# Mutating a minibinder against a bacterial Uma2 family endonuclease

The target is a bacterial Uma2 family endonuclease, or possibly one domain of it.

Target sequence: MAMQIARWQFTVDDYHRMQAAGILTEDDRVELIDGEVRRMSPIGPLHAAIVKRLNTLLMPHMGTLMLISLQDPIQLNDVSEPEPDIAILRYDASYYAQHHPTPEAVLFVTEVADTLLDYDRDEKLPRYAEAGIREAWIVDVEAEIVVQYTQAIEHRYLTRREYRRGDSITSVAAPTITSRSPTFSDDECPTASGDLTSRAPDSPR

Starting binder sequence: MKFDSPEAGYRAFEKIFNRGMGLDDSDKRRRLFKQFMSQFLDDIEAQADASPDDYTEIYALVREGRRKVAGA

This is the structural model for those sequences.
Amino acid sequence: MAMQIARWQFTVDDYHRMQAAGILTEDDRVELIDGEVRRMSPIGPLHAAIVKRLNTLLMPHMGTLMLISLQDPIQLNDVSEPEPDIAILRYDASYYAQHHPTPEAVLFVTEVADTLLDYDRDEKLPRYAEAGIREAWIVDVEAEIVVQYTQAIEHRYLTRREYRRGDSITSVAAPTITSRSPTFSDDECPTASGDLTSRAPDSPR
Amino acid sequence: MKFDSPEAGYRAFEKIFNRGMGLDDSDKRRRLFKQFMSQFLDDIEAQADASPDDYTEIYALVREGRRKVAGA
């Protein structure tokens, strides 16, 4: 039937009104992507550990010029407001208390992709690029790599680089930030004492 | 929106629908609520349509859900 060609597209304003009214709550674990309310993946222990490791590795670089945002909204445009696992923001004295950060405030975002790599890579990453966010990292938990995306043009990042454990990643958008890769190897699994090994990670080269 | 199953989707629909029916009313909120709830049912139905499994009971629940949303 021809009347089913287009879906209703919620604006960020619609989304905020639904939140303020209590129609949507934080426990629903949703975000707005391209006018659609989408469910975020569950956070398992390994995902949470990588976010903690990233926070530990990145925090020393913030100084007085940058802020870390953890799983908080970024308003990309009028129809998308994702909640990236980590965003590095330009410093603002208000700490963005009046409005969520917009793309001009964002130096780079990081998504930790445990079970929904396709969602992060195929749905969220193009939205970040279209919004003009210059740099995005995807931590591919299963492959044990970090993929750094830069050079955003329209809906794509033209440059990608892969990093493994022991590598150091220098942000292009925030070049004072150099972080070790936050991934765990099979040899280093931190979640069970019986599975841990005493091997040190490989040294960076 | 995707669900673990169409059945799980309908349980989530009911939870959110019942919560919304308990809130103070406004014309703008009511229209947004009804639009969101209707799209929720559309997504459940589409997921059932995409599966080879028999979802006859889900389709009946979706029809009932649509009547509830229309009366909200």

All structures and effects described here are computed predictions, and none has been confirmed by experiment.

## Round 1: Arg19→Glu

The starting design is the first reference. In its first helix, Arg19 forms a salt bridge with target Asp28, rests against Thr25 and hydrogen-bonds to the backbone of Gly22 and Ile23. Replacing it with glutamate is predicted to diminish binding sharply.

The variant cannot be placed reliably on the target. Glutamate cannot donate those hydrogen bonds, and its charge probably repels Asp28.

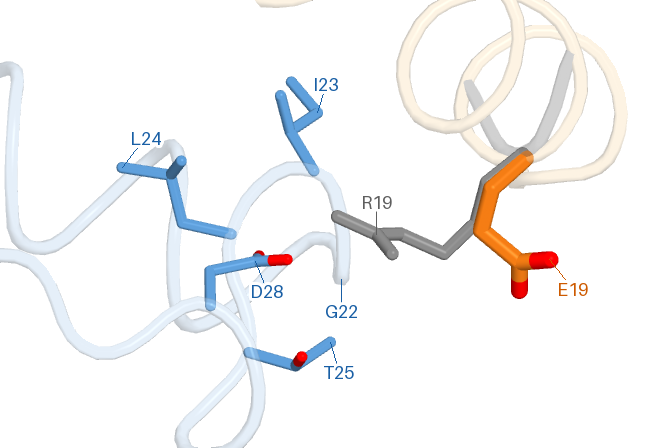
Arg19→Glu laid onto the reference pose near target Gly22, Ile23, Thr25 and Asp28, with the old side chain gray, the new one orange and target residues blue. Here and below, any dashes link polar atoms that lie close in one sampled model; some don't hold up in repeat predictions, and the text doesn't count them.

## Round 2: Asp43→Glu

Asp43, in the binder's second helix, makes a salt bridge with target Arg7. Glutamate keeps the charge and adds one methylene group. The result is a predicted loss.

The variant's binding geometry is uncertain, but the pairing with Arg7 may depend on side-chain length as well as charge.

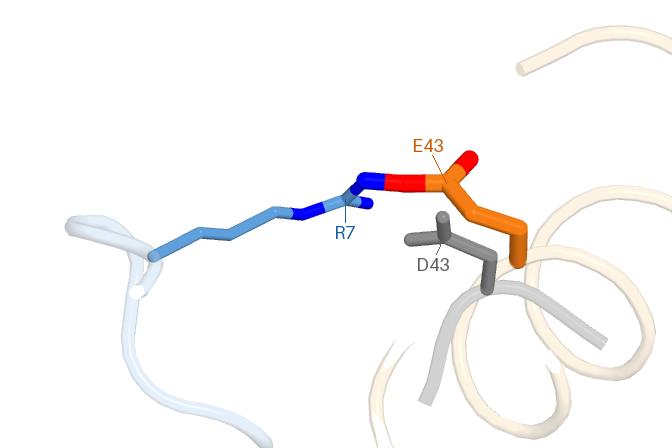
Asp43→Glu beside target Arg7.

## Round 3: Lys2→Leu

Leucine replaces Lys2, which lies in the binder's N-terminal loop and only grazes target Arg39. Predicted binding is essentially unchanged, and the reference stays.

Leucine makes the same marginal contact. Elsewhere, binder Lys28 loses its salt bridge to target Asp14, and binder Gln35 its hydrogen bond to target Trp8, suggesting that neither link is essential.

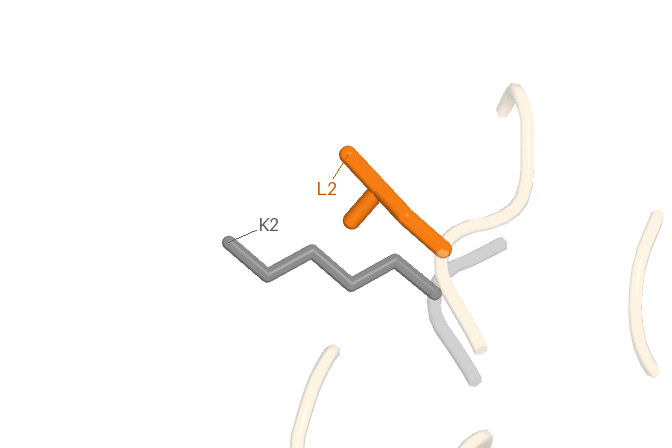
Lys2→Leu, with no target residue near enough to be drawn.

## Round 4: Asp43→Tyr

The binder's acidic partner for target Arg7 now becomes a neutral aromatic residue. This is predicted to destabilize the complex greatly.

No dependable pose emerges. Tyrosine gives up the salt bridge and adds bulk, which may be why it fares worse than glutamate.

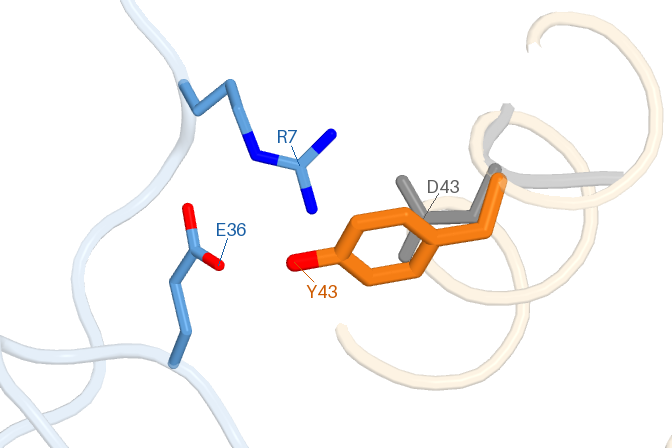
Asp43→Tyr laid onto the reference pose, with target Arg7 and Glu36.

## Round 5: Phe36→Ala

Phe36, in the binder's second helix, nestles against target Phe10, Met18, Leu24 and Val37. Trimming it to alanine brings a large predicted loss.

The binder's placement becomes uncertain. A methyl group presumably leaves most of this hydrophobic patch uncovered.

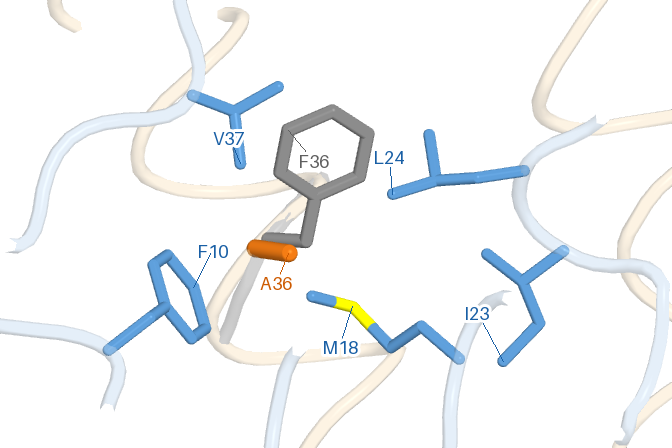
Phe36→Ala laid onto the reference pose among target Phe10, Met18, Ile23, Leu24 and Val37.

## Round 6: Gln35→Ile

Next door on the binder, Gln35 lies against target Trp8 and Phe10 and hydrogen-bonds to Trp8. Isoleucine here is predicted to boost binding strongly, and this variant becomes the reference.

Ile35 touches both aromatic residues without the hydrogen bond, and the salt bridge from binder Lys28 to target Asp14 also disappears. A nonpolar side chain likely suits these rings better, since it avoids the cost of stripping water from an amide.

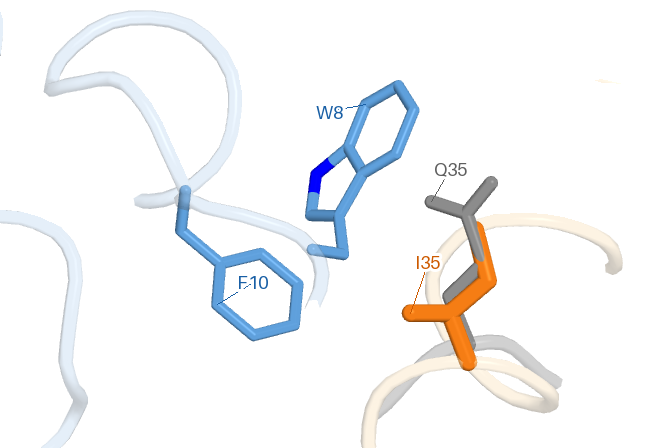
Gln35→Ile with target Trp8 and Phe10.

## Round 7: Phe3→Asp

With Ile35 carried forward, aspartate replaces Phe3, a binder loop residue that just brushes target Arg39. The predicted loss is large.

Asp3 has only faint contact with target Arg39 and Pro42, but binder Met1 no longer rests on target Val37 and Arg39. The effect may be indirect, with Phe3 helping to position the N-terminus.

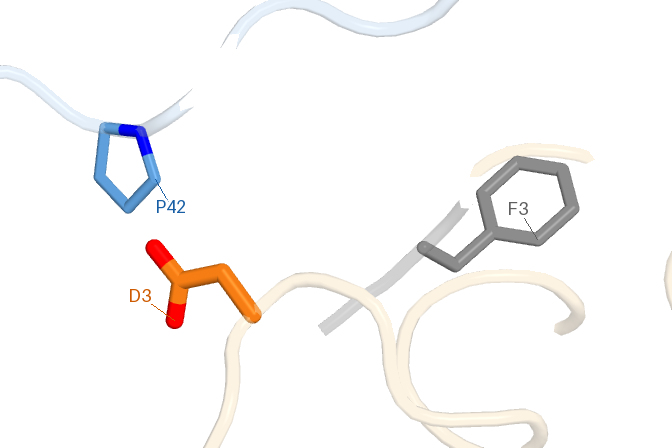
Phe3→Asp near target Pro42, with the reference binder laid onto the new pose.

## Round 8: Arg19→Tyr

Tyrosine takes the place of Arg19, the binder's link to target Asp28 and the backbone of Gly22 and Ile23. The mutation is predicted to destabilize the complex severely.

The variant has no well-defined pose. Tyrosine can donate a hydrogen bond, but one neutral hydroxyl is probably a poor substitute for a charged group with several donors.

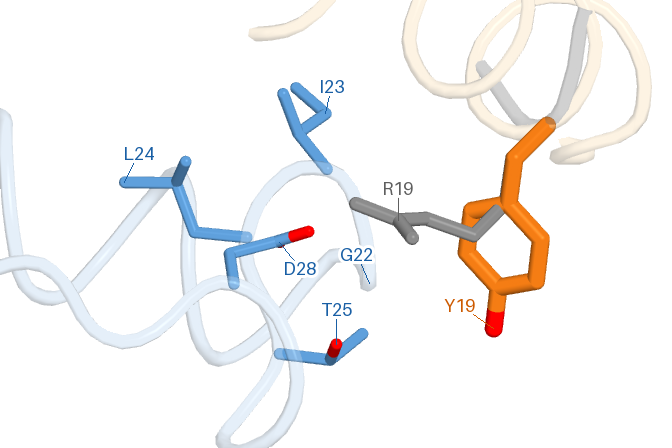
Arg19→Tyr laid onto the reference pose, with target Gly22 through Thr25 and Asp28.

## Round 9: Phe36→Val

Binder Phe36, which spans target Phe10, Met18, Leu24 and Val37, becomes the smaller, branched valine. This is predicted to diminish binding greatly.

Val36 still meets Phe10, Met18 and Val37 but misses Leu24. Together with the alanine result, this suggests that the patch needs volume and reach as well as hydrophobicity.

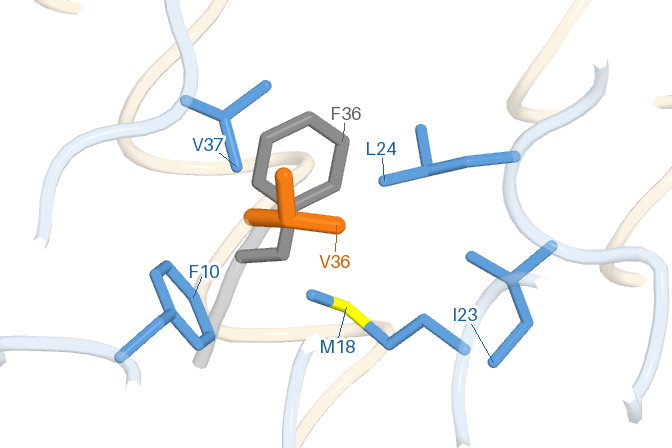
Phe36→Val among target Phe10, Met18, Ile23, Leu24 and Val37.

## Round 10: Arg19→Met

Methionine, long and flexible like arginine, replaces binder Arg19 opposite target Gly22, Ile23, Thr25 and Asp28. A large predicted loss follows.

Again the binder cannot be positioned with confidence. Acidic, aromatic and flexible nonpolar replacements all fare badly, pointing to arginine's charge and hydrogen-bond donors as the likely requirement.

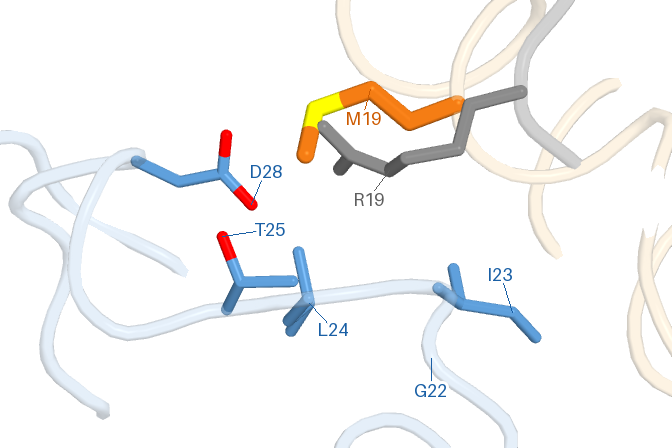
Arg19→Met beside target Gly22 through Thr25 and Asp28.

## Round 11: Gln39→Asn

In the reference's second helix, Gln39 touches target Arg7 and Trp8 and hydrogen-bonds to the Trp8 backbone. Shortening it to asparagine is predicted to diminish binding.

Asn39 retains only the Arg7 contact. The amide is the same, but with one methylene fewer it apparently cannot reach Trp8.

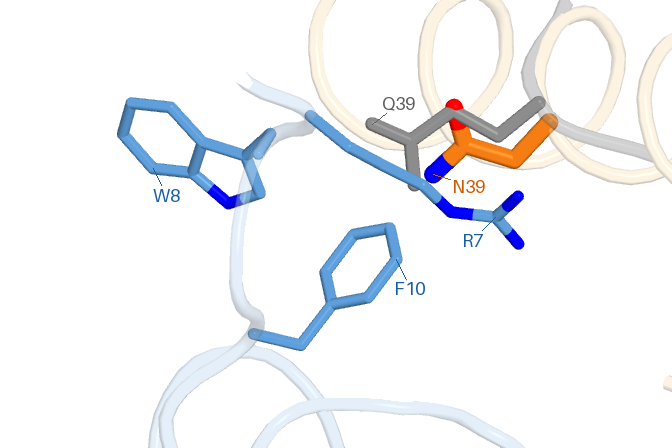
Gln39→Asn with target Arg7, Trp8 and Phe10.

## Round 12: Lys2→Gln

Binder Lys2, in glancing contact with target Arg39, becomes neutral, polar glutamine. No appreciable change in binding is predicted, so the mutation is not kept.

Gln2 skims Arg39 just as lysine and leucine do. This position seems too peripheral for its chemistry to matter much.

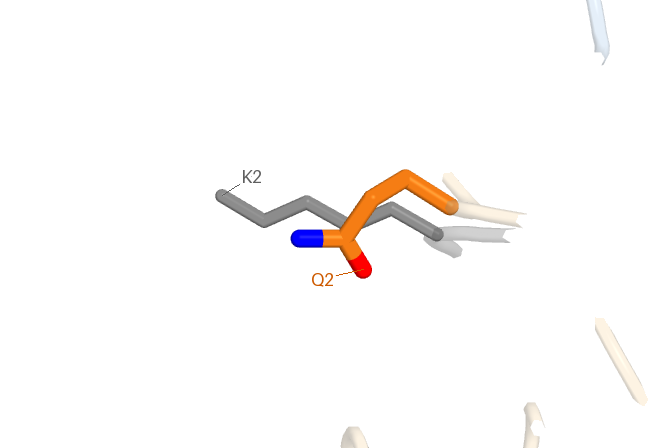
Lys2→Gln, with no target residue close enough to show.

## Round 13: Asp25→Leu

Asp25 sits in the loop between the binder's first two helices and has no consistent contact with the target. Leucine here is predicted to stabilize the complex, and it joins Ile35 in a new reference.

Leu25 settles against target Ile23, which binder Leu23 and Phe33 also touch. The predicted gain probably comes from extending this hydrophobic cluster.

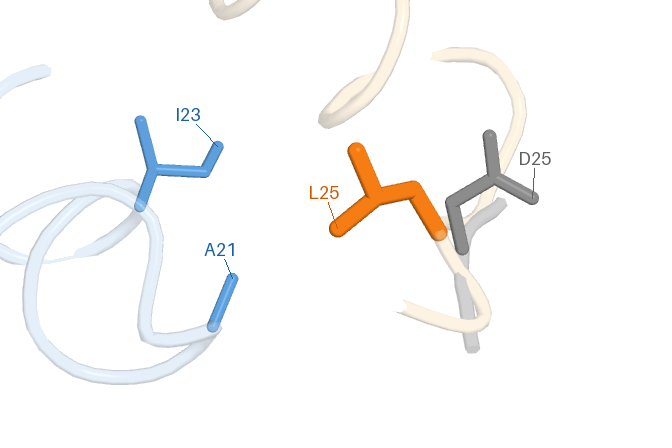
Asp25→Leu near target Ala21 and Ile23.

## Round 14: Phe3→Glu

In the updated reference, glutamate replaces Phe3, which has only a light contact with target Arg39. The outcome is a predicted loss.

Glu3 grazes target Pro42, and binder Met1 again comes away from target Val37 and Arg39. Both acidic replacements thus support a role for Phe3 in arranging the N-terminal loop.

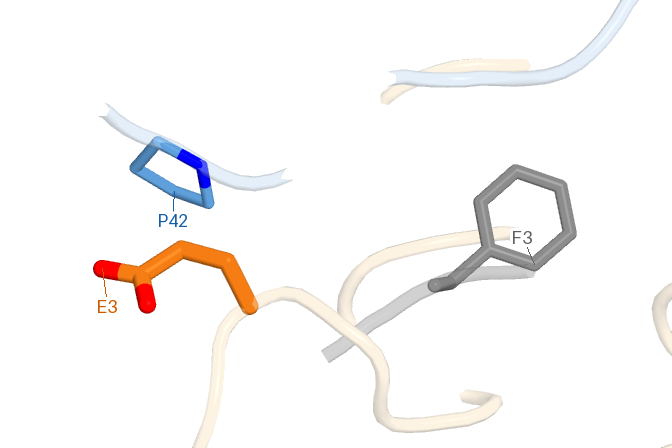
Phe3→Glu near target Pro42, with the reference binder laid onto the new pose.

## Round 15: Leu32→Ile

Leu32, in the binder's second helix, fits against target Phe10, Asp14, Arg17 and Met18. Swapping it for its isomer isoleucine is predicted to destabilize the complex.

Ile32 loses Arg17 while keeping the other contacts. Branching closer to the backbone probably alters the fit, and it may also suit the helix less well.

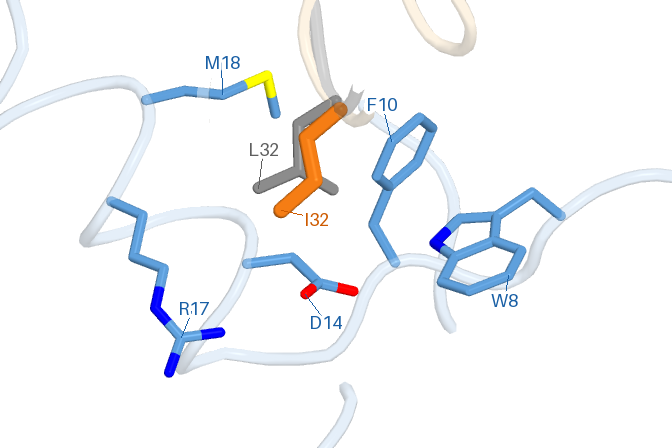
Leu32→Ile among target Trp8, Phe10, Asp14, Arg17 and Met18.

## The best design: Gln35→Ile with Asp25→Leu

The top-ranked variant is the reference from round 13. It carries both retained mutations, has a confidently modelled interface and shows a large predicted gain over the start.

Final binder sequence: MKFDSPEAGYRAFEKIFNRGMGLDLSDKRRRLFKIFMSQFLDDIEAQADASPDDYTEIYALVREGRRKVAGA

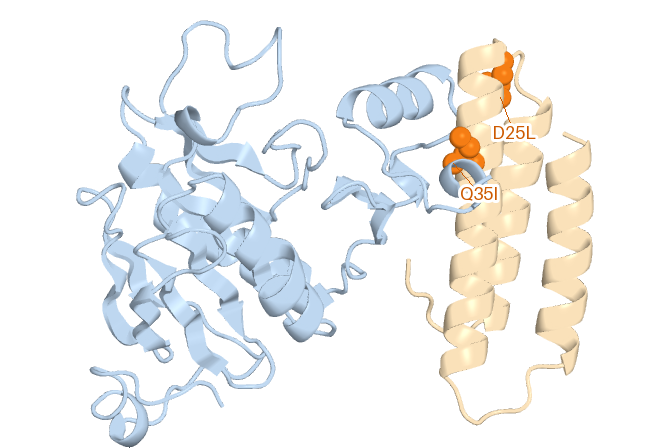
The final complex, with the target pale blue, the binder pale orange and the side chains from Gln35→Ile and Asp25→Leu as orange spheres.

## What this target wants from a binder

The predictions favor a hydrophobic face on the binder's second helix: leucine at 32, isoleucine at 35 against target Trp8 and Phe10, and a large phenylalanine ring at 36 across target Phe10, Met18, Leu24 and Val37. Leucine at binder position 25 adds nonpolar cover over target Ile23.

Around this core, they favor polar side chains of the right charge and length: binder Arg19 for target Asp28 and the nearby loop backbone, binder Gln39 for the target Trp8 backbone, and binder Asp43 for target Arg7.

They disfavor replacing Arg19, shrinking Phe36, or putting tyrosine at binder position 43 or an acid at 3. Even conservative swaps at 32, 39 and 43 bring predicted losses, whereas position 2 tolerates both alternatives tried.